Mutations in a minibinder against a probable D-xylose operon repressor

An aspartate, exposed on a loop just after two glycines, marked one edge of a largely helical site on the probable D-xylose utilization operon transcriptional repressor of Paenarthrobacter nicotinovorans. A 91-residue minibinder met this site mainly through helix 1, supported by helices 2 and 4. All structures and effects on binding were computed, not measured.

Target sequence: MDATSKRLTRTTVASQVRDFIVMEIAQGRLPLGAPVREMEIAAQLGTSQTPVREAFRELAALGLLESRIHVGTRVRQLAEKDLVEAVPIRSALEGIAGRLAANNYHKHAEEVRGSFEAMKEVAEGGDRRVFAAASTTFHRSVVRAAENASLLRAWNALGIEVMTILAMASSDIPLDDAAESHRPIVDALEAGDPELAEHALTHHVAAYLPATAHSNGGVDAAVQAS

Starting binder: EKYFHTLIATYQSFRDNPSPRNDIASLKFLLRAVRSLQAEDDGEYEEQLASIERQAEEALAAVRAGTFTEADRQRVLELFEQAILLAVKAS

The predicted pose of the binder on its target:
Amino acid sequence: MDATSKRLTRTTVASQVRDFIVMEIAQGRLPLGAPVREMEIAAQLGTSQTPVREAFRELAALGLLESRIHVGTRVRQLAEKDLVEAVPIRSALEGIAGRLAANNYHKHAEEVRGSFEAMKEVAEGGDRRVFAAASTTFHRSVVRAAENASLLRAWNALGIEVMTILAMASSDIPLDDAAESHRPIVDALEAGDPELAEHALTHHVAAYLPATAHSNGGVDAAVQAS
Amino acid sequence: EKYFHTLIATYQSFRDNPSPRNDIASLKFLLRAVRSLQAEDDGEYEEQLASIERQAEEALAAVRAGTFTEADRQRVLELFEQAILLAVKAS
């Protein structure tokens, strides 16, 4: 019996639907905020809705799609007002993550440092949207280092990449400086200092508040956001 | 895969904002992402990942040498597409 033949046929319909939608998003044929309808995808690909629904679930977990009860599924996008509401929540969650991660950093050092170095590398290209994605990956690596699945799920639900894109759009900070502003987080984690790590993350994230929410008088929040 | 979203953003930037500076940064990141995927792969995608890595290294050398062609650019776009799909499978 040819095991290669069986392996080739084990690619699920759901994984093929997932791959299709990923490429539609990546190539821009499904733009941010666009509705994605199960029946339309199923008809287009000649399949039932069951594998499409499974692909949607997987893509929502990856942060590419979002679903709202009674509204439907869309390519993920955040409004600016959602950003203002989300920043304090993100700040609190990442503060907790930093405290927990400081105790686990040893096991996660390569991922955290690698994502910090990736952020510095993409900053050299000058593209603020690429930087926002790399910054989000860095922050996710810190949250993963907390080793708390509930925290990671809550953090993933906040639309962090869109939040960072919007903050960067309102800032003139050079991307190299934005990347370097993350170094205190890495330093605190490497020191294994939970209080310092919590402080570094809380204050870094709190700087994401847009200028229109700048009522606390003193810090240029947009400059610190990345 | 931890680099999945950055791969998509980099692909779009490489396609839409060509320049030697951005091309170099984009290819360096593609290599980082591919090497991360190689570290997690159980051998299922070994040949595909090795092929992407070799071609991305060649493309990076071509950009640095000033010999990077439009055909090379189209090839790199395909490498990004392959890497994105492999990253999804690793997620």

Each step mutated the running best, initially the starting binder. Residues belong to the binder unless identified as the target's.

Step 1. T6V and Y11Q altered helix 1, where T6 hydrogen-bonded to target T137 and the backbone of target A133, and Y11 lay against target A26 and Q27. Predicted binding was probably impaired, and the pair was dropped. In a shifted pose, V6 touched only target A134 and Q11 had no stable partner. Either loss could have contributed.

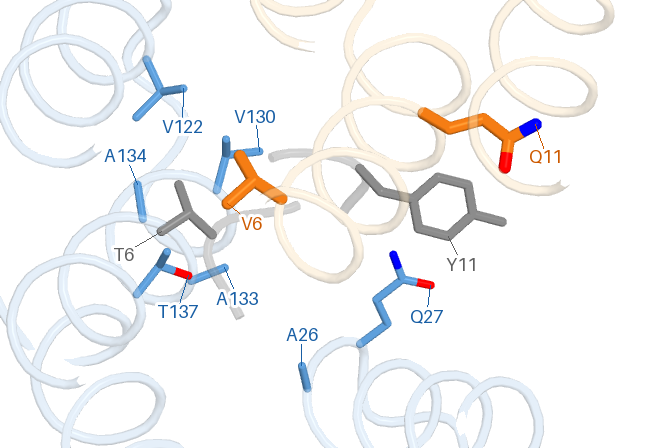
T6V and Y11Q near target A26, Q27, A133, A134 and T137, with old side chains gray, new ones orange and target residues blue. Only one of the repeated predictions is pictured each time, with dashes for its possible hydrogen bonds; a bond that most other predictions lack is treated as absent in the text.

Step 2. S13V replaced a helix 1 serine hydrogen-bonded to target D127. This binder was predicted to bind more loosely and was set aside. It could not be placed reliably, plausibly because valine has no hydroxyl to offer the carboxylate.

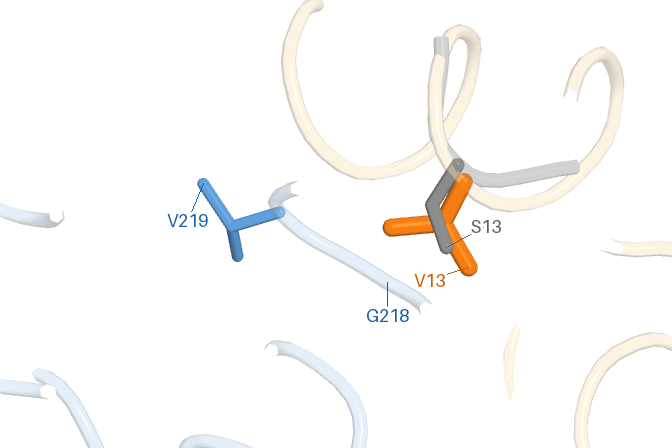
S13V, with the old binder overlaid on the new pose near target G218 and V219.

Step 3. R32K and V88E changed a helix 2 arginine paired with target E121 and a helix 4 valine against target R18 and V22. Predicted affinity was about level, and neither was kept. K32 lost the salt bridge and E88 made no lasting contact, but the pose shifted to pair R15 with target E58, perhaps compensating.

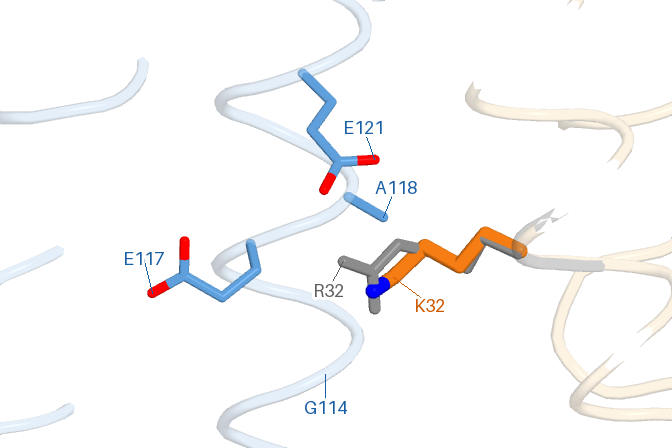
R32K, overlaid near target G114, A118 and E121.

Step 4. Q12I and F29D replaced a glutamine hydrogen-bonded to the backbone of target I25 and A26, and a helix 2 ring resting on target A118 and V122. Modelled binding was far weaker than that of the running best, which stood. No dependable pose emerged. Lost hydrogen bonding or a charge against nonpolar surface could each have been responsible.

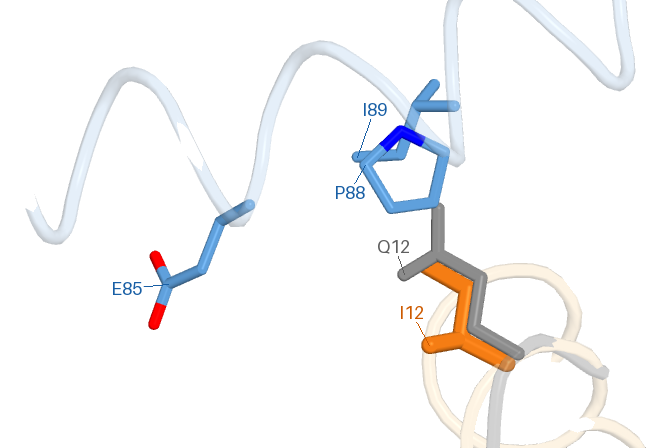
Q12I, overlaid near target E85, P88 and I89.

Step 5. R21K exchanged a helix 2 arginine hydrogen-bonded to the backbone of target E124. Once mutated, the binder was predicted to grip far more tightly, and it became the running best. K21 lay against target G125, while E1 gained a salt bridge to target R144 and H5 reached target E161 and V162. Releasing the arginine's hold may have let the binder settle better elsewhere.

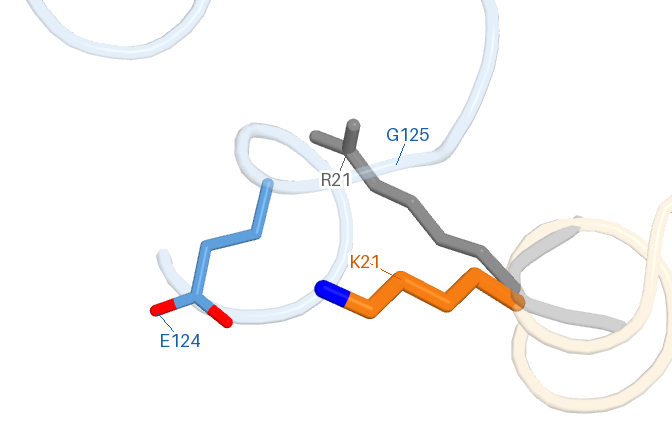
R21K, overlaid near target E124 and G125.

Step 6. K2F, A9F, D16Y and L85Y introduced aromatic rings. The K2 backbone had bonded to target R140, A9 touched target I165, D16 paired with target R129, and L85 covered target D19, V22 and M23. Predicted binding was greatly impaired, and the set was discarded. No reliable pose remained; crowding or the missing salt bridge were possible causes.

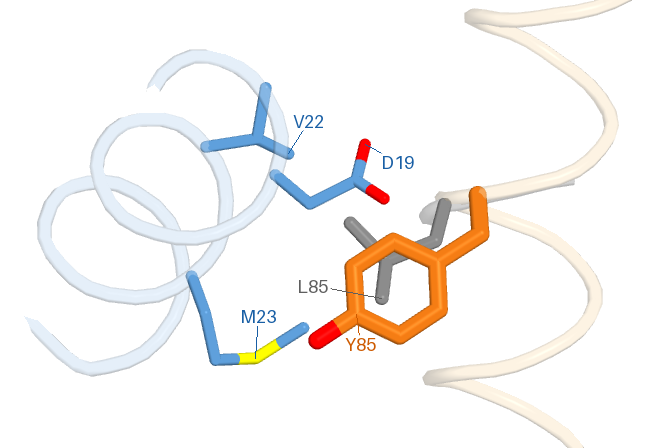
L85Y with target D19, V22 and M23.

Step 7. A33V and A56G changed alanines in helices 2 and 3, neither in steady contact with the target. The variant was predicted to bind slightly more tightly, and both were carried forward. The new residues also stayed off the target, while a hydrogen bond to target E161 passed from H5 to the T6 backbone. The contacts did not explain the gain.

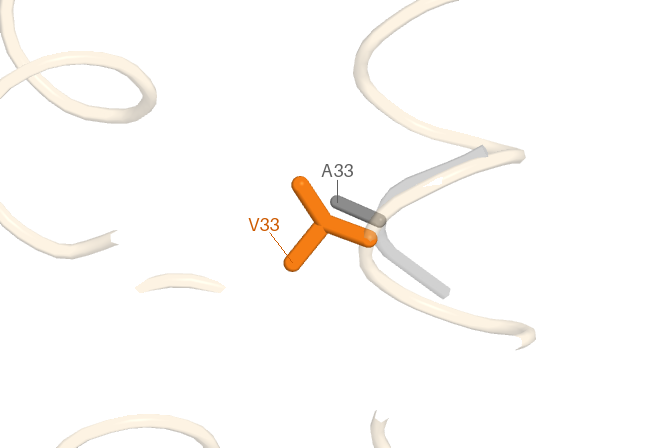
A33V, with no target residue close enough to draw.

Step 8. Q12E placed a charge where helix 1 hydrogen-bonded to the backbone of target A26. Computed affinity fell, and glutamine was retained. In a shifted pose, E12 formed a salt bridge with target R129 but lost the backbone bond. Glutamate cannot donate to a carbonyl as glutamine can, and the ion pair apparently did not make up for that.

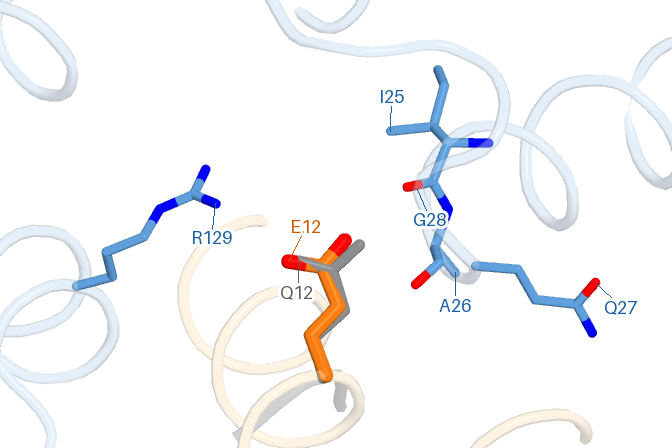
Q12E with target I25, A26 and R129.

Step 9. E1Q, N22H, D42Y and S91F were made together. E1 now paired with target R140, N22 in helix 2 bonded to the backbone of target D127, loop residue D42 had no partner, and terminal S91 touched target L62. Predicted binding was far weaker than that of the running best, and none was adopted. The pose moved: H22 bonded to target G125 and D127, the Y42 backbone to target K6, and F91 met target A61 and L62. Q1 lost the salt bridge, one possible cause among several.

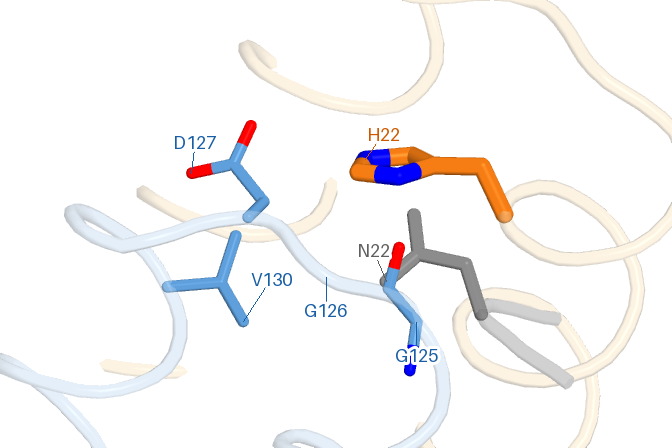
N22H with target G125, G126 and D127.

Step 10. E1N alone replaced the N-terminal glutamate paired with target R140. With this mutation, the binder was expected to grip far more loosely, so E1 stayed. N1 found no stable partner, the pose shifted, and F4 and H5 lost packing against target L62, L64 and V162. In this design, the salt bridge probably helped position the start of helix 1.

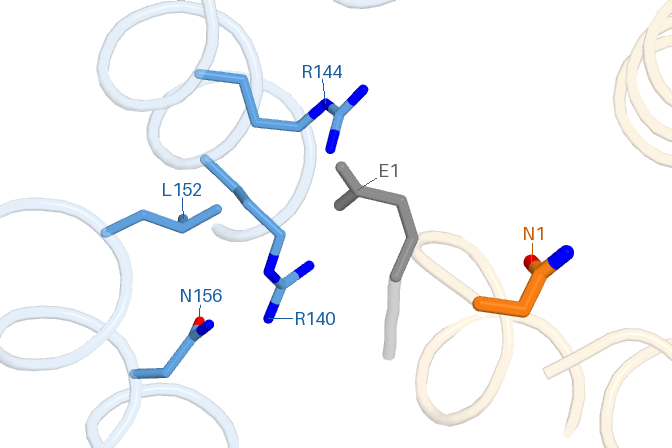
E1N with target R140 and R144.

Step 11. V88A shortened the helix 4 side chain lying against target R18 and V22. Predicted binding was essentially unchanged, and the running best stood. A88 only grazed target L62, while F4 picked up target V22. As in step 3, the valine appeared dispensable.

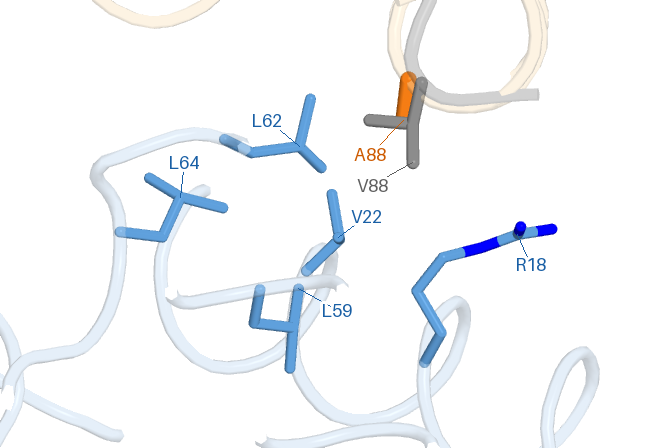
V88A with target R18, V22 and L62.

Step 12. F4Y, I8F, Y11H and N17R spanned helix 1 and the following loop. F4 had touched target L62, I8 target A26, and Y11 target A26 and Q27, while N17 brushed target D127. The variant was predicted to bind slightly more loosely and was not kept. In a different pose, R17 formed a salt bridge with target D127, but the other new residues made little or no contact. The ion pair may have partly offset lost packing.

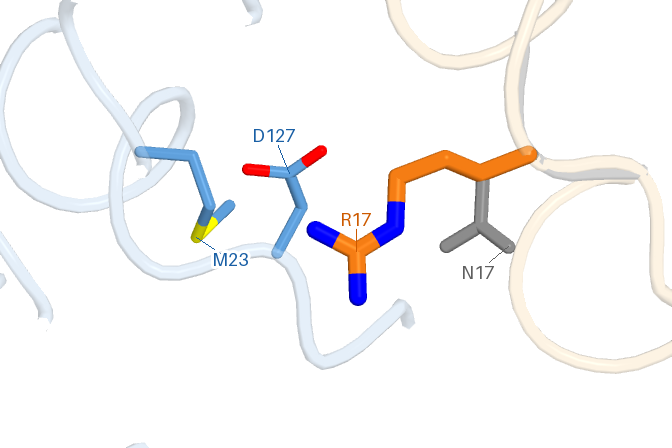
N17R, overlaid near target M23 and D127.

Step 13. T10D, Q12E, R15M and F29T altered helices 1 and 2. T10 had skimmed target R129, V130 and A133, Q12 and R15 bonded to the backbone of target A26 and Q27 respectively, and F29 rested on target A133. Predicted affinity dropped sharply, and the set was rejected. No trustworthy pose was found. Q12E had been unfavorable alone, but the other contributions could not be separated.

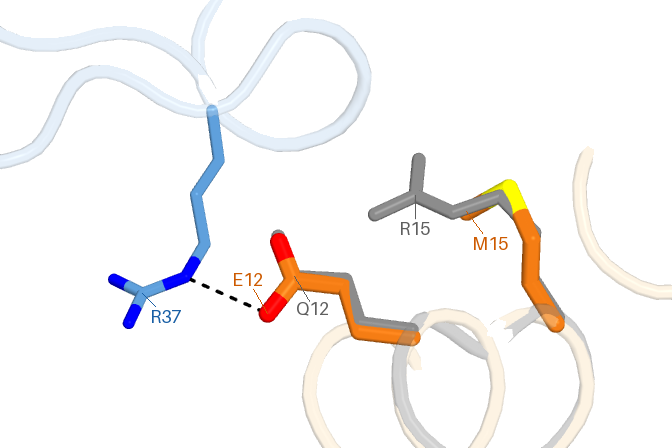
Q12E and R15M, overlaid near target R37.

Step 14. K2I changed a residue in the N-terminal loop whose backbone hydrogen-bonded to target R140. Modelled binding was stronger than that of the running best, which this variant replaced. I2 kept the backbone bond, and S91 left target L62. The contacts offered no clear explanation, although a branched side chain might have steadied the loop.

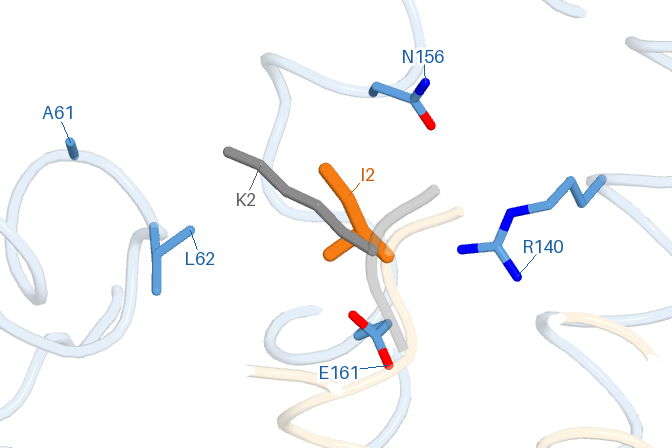
K2I with target R140, N156 and E161.

Step 15. F4L, T10V, E53F and V88L came together. F4 had lain against target L62 and L64, T10 lightly touched target R129, V130 and A133, E53 in helix 3 had no partner, and V88 met target R18 and V22. Predicted binding was slightly improved, and all were carried forward. L4 retained target L64, V10 settled against target V130, L88 added target D19, and F53 stayed off the interface. A closer nonpolar fit may have helped, though no mutation could be credited alone.

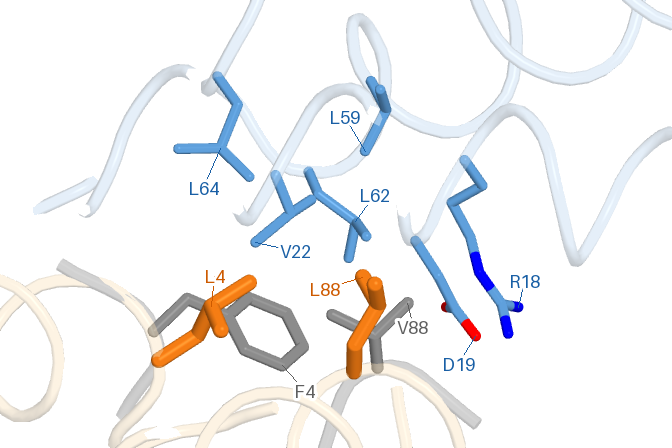
V88L and F4L with target R18, D19, V22, L62 and L64.

Step 16. Y11T removed the helix 1 ring covering target A26 and Q27. Once mutated, the binder was predicted to hold more loosely, and tyrosine stayed. T11 made no lasting contact and Q12 lost its bond to target A26, although I2 gained packing elsewhere. Like glutamine and histidine earlier, threonine seemed unable to replace the broad tyrosine ring.

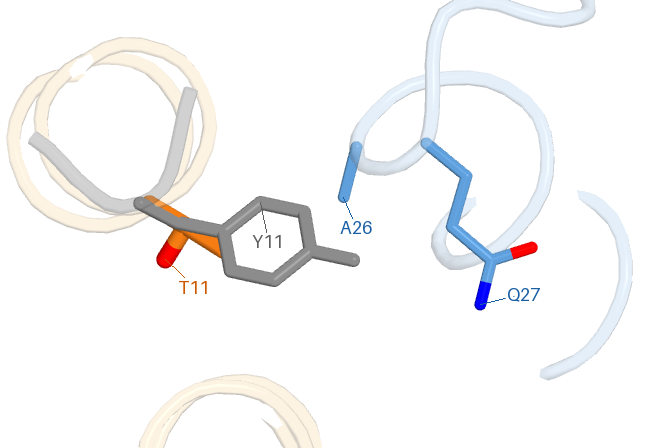
Y11T with target A26 and Q27.

Step 17. E1H replaced the terminal glutamate, which by now had no steady target contact. The variant was predicted to bind much like the running best and was not adopted. H1 was likewise unengaged. Unlike in step 10, there was no salt bridge to lose, which probably explained the tolerance.

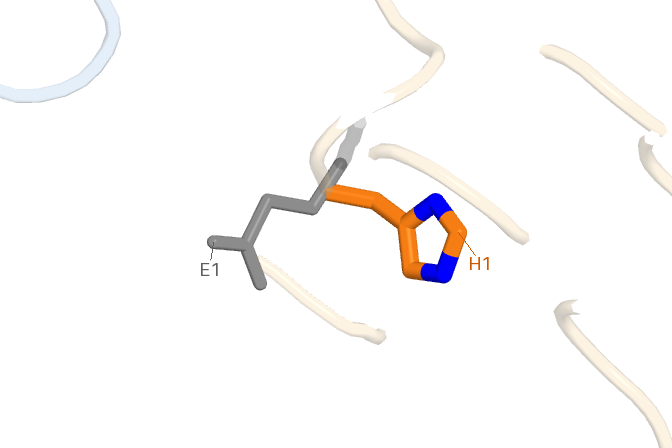
E1H, with no target residue close enough to draw.

Step 18. A9L enlarged a helix 1 residue sitting against target R129 and I165. Computed affinity stayed about level, and alanine was retained. L9 touched target R129, M163 and A167, while H5 and T6 lost contacts around target E161. Gains and losses may have cancelled.

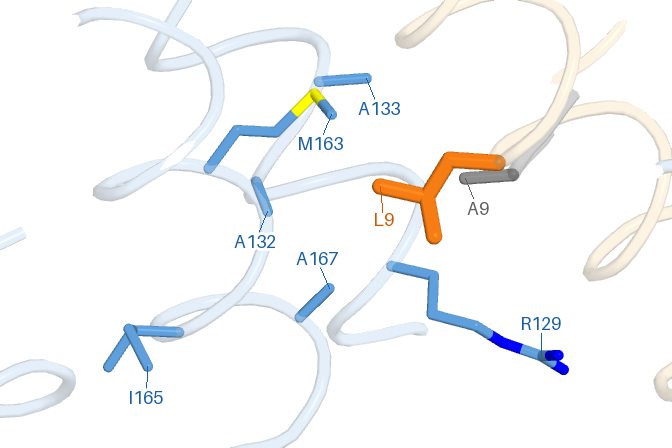
A9L with target R129, M163, I165 and A167.

The best design overall came from step 15. It carried K2I, F4L, T10V, R21K, A33V, E53F, A56G and V88L, and was predicted to bind far better than the start, with a confidently modelled interface.

Final binder: EIYLHTLIAVYQSFRDNPSPKNDIASLKFLLRVVRSLQAEDDGEYEEQLASIFRQGEEALAAVRAGTFTEADRQRVLELFEQAILLALKAS

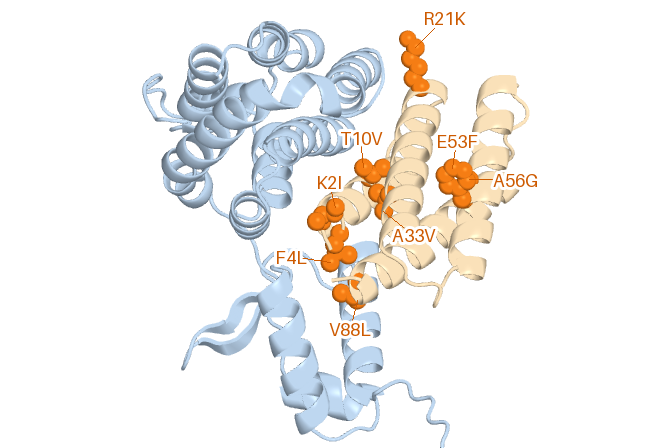
The final complex, with the target pale blue, the binder pale orange and side chains that differ from the start as orange spheres.

The predictions favored an interface carried by helix 1. Single mutations supported a broad aromatic ring at position 11 over target A26 and Q27, a neutral hydrogen-bond donor at 12 for the backbone of target A26, and a small hydroxyl side chain at 13 for target D127. In the final model, H5 and T6 also engaged target E161, D16 paired with target R129, and aliphatic L4 and V10 met target L64 and V130. Elsewhere, the predictions preferred lysine to arginine at 21, beside target G125, and isoleucine to lysine at 2. F29 and L85 supplied nonpolar packing but were never tested alone, whereas position 88 was tolerant and position 9 accepted leucine.

The predictions disfavored threonine at 11, an acid at 12, valine at 13, and removing the acid at 1 while it paired with a target arginine. Combinations that put aromatic rings at 2, 9, 16 and 85, or included a small polar residue at 29, also fared poorly, though no single mutation could be blamed.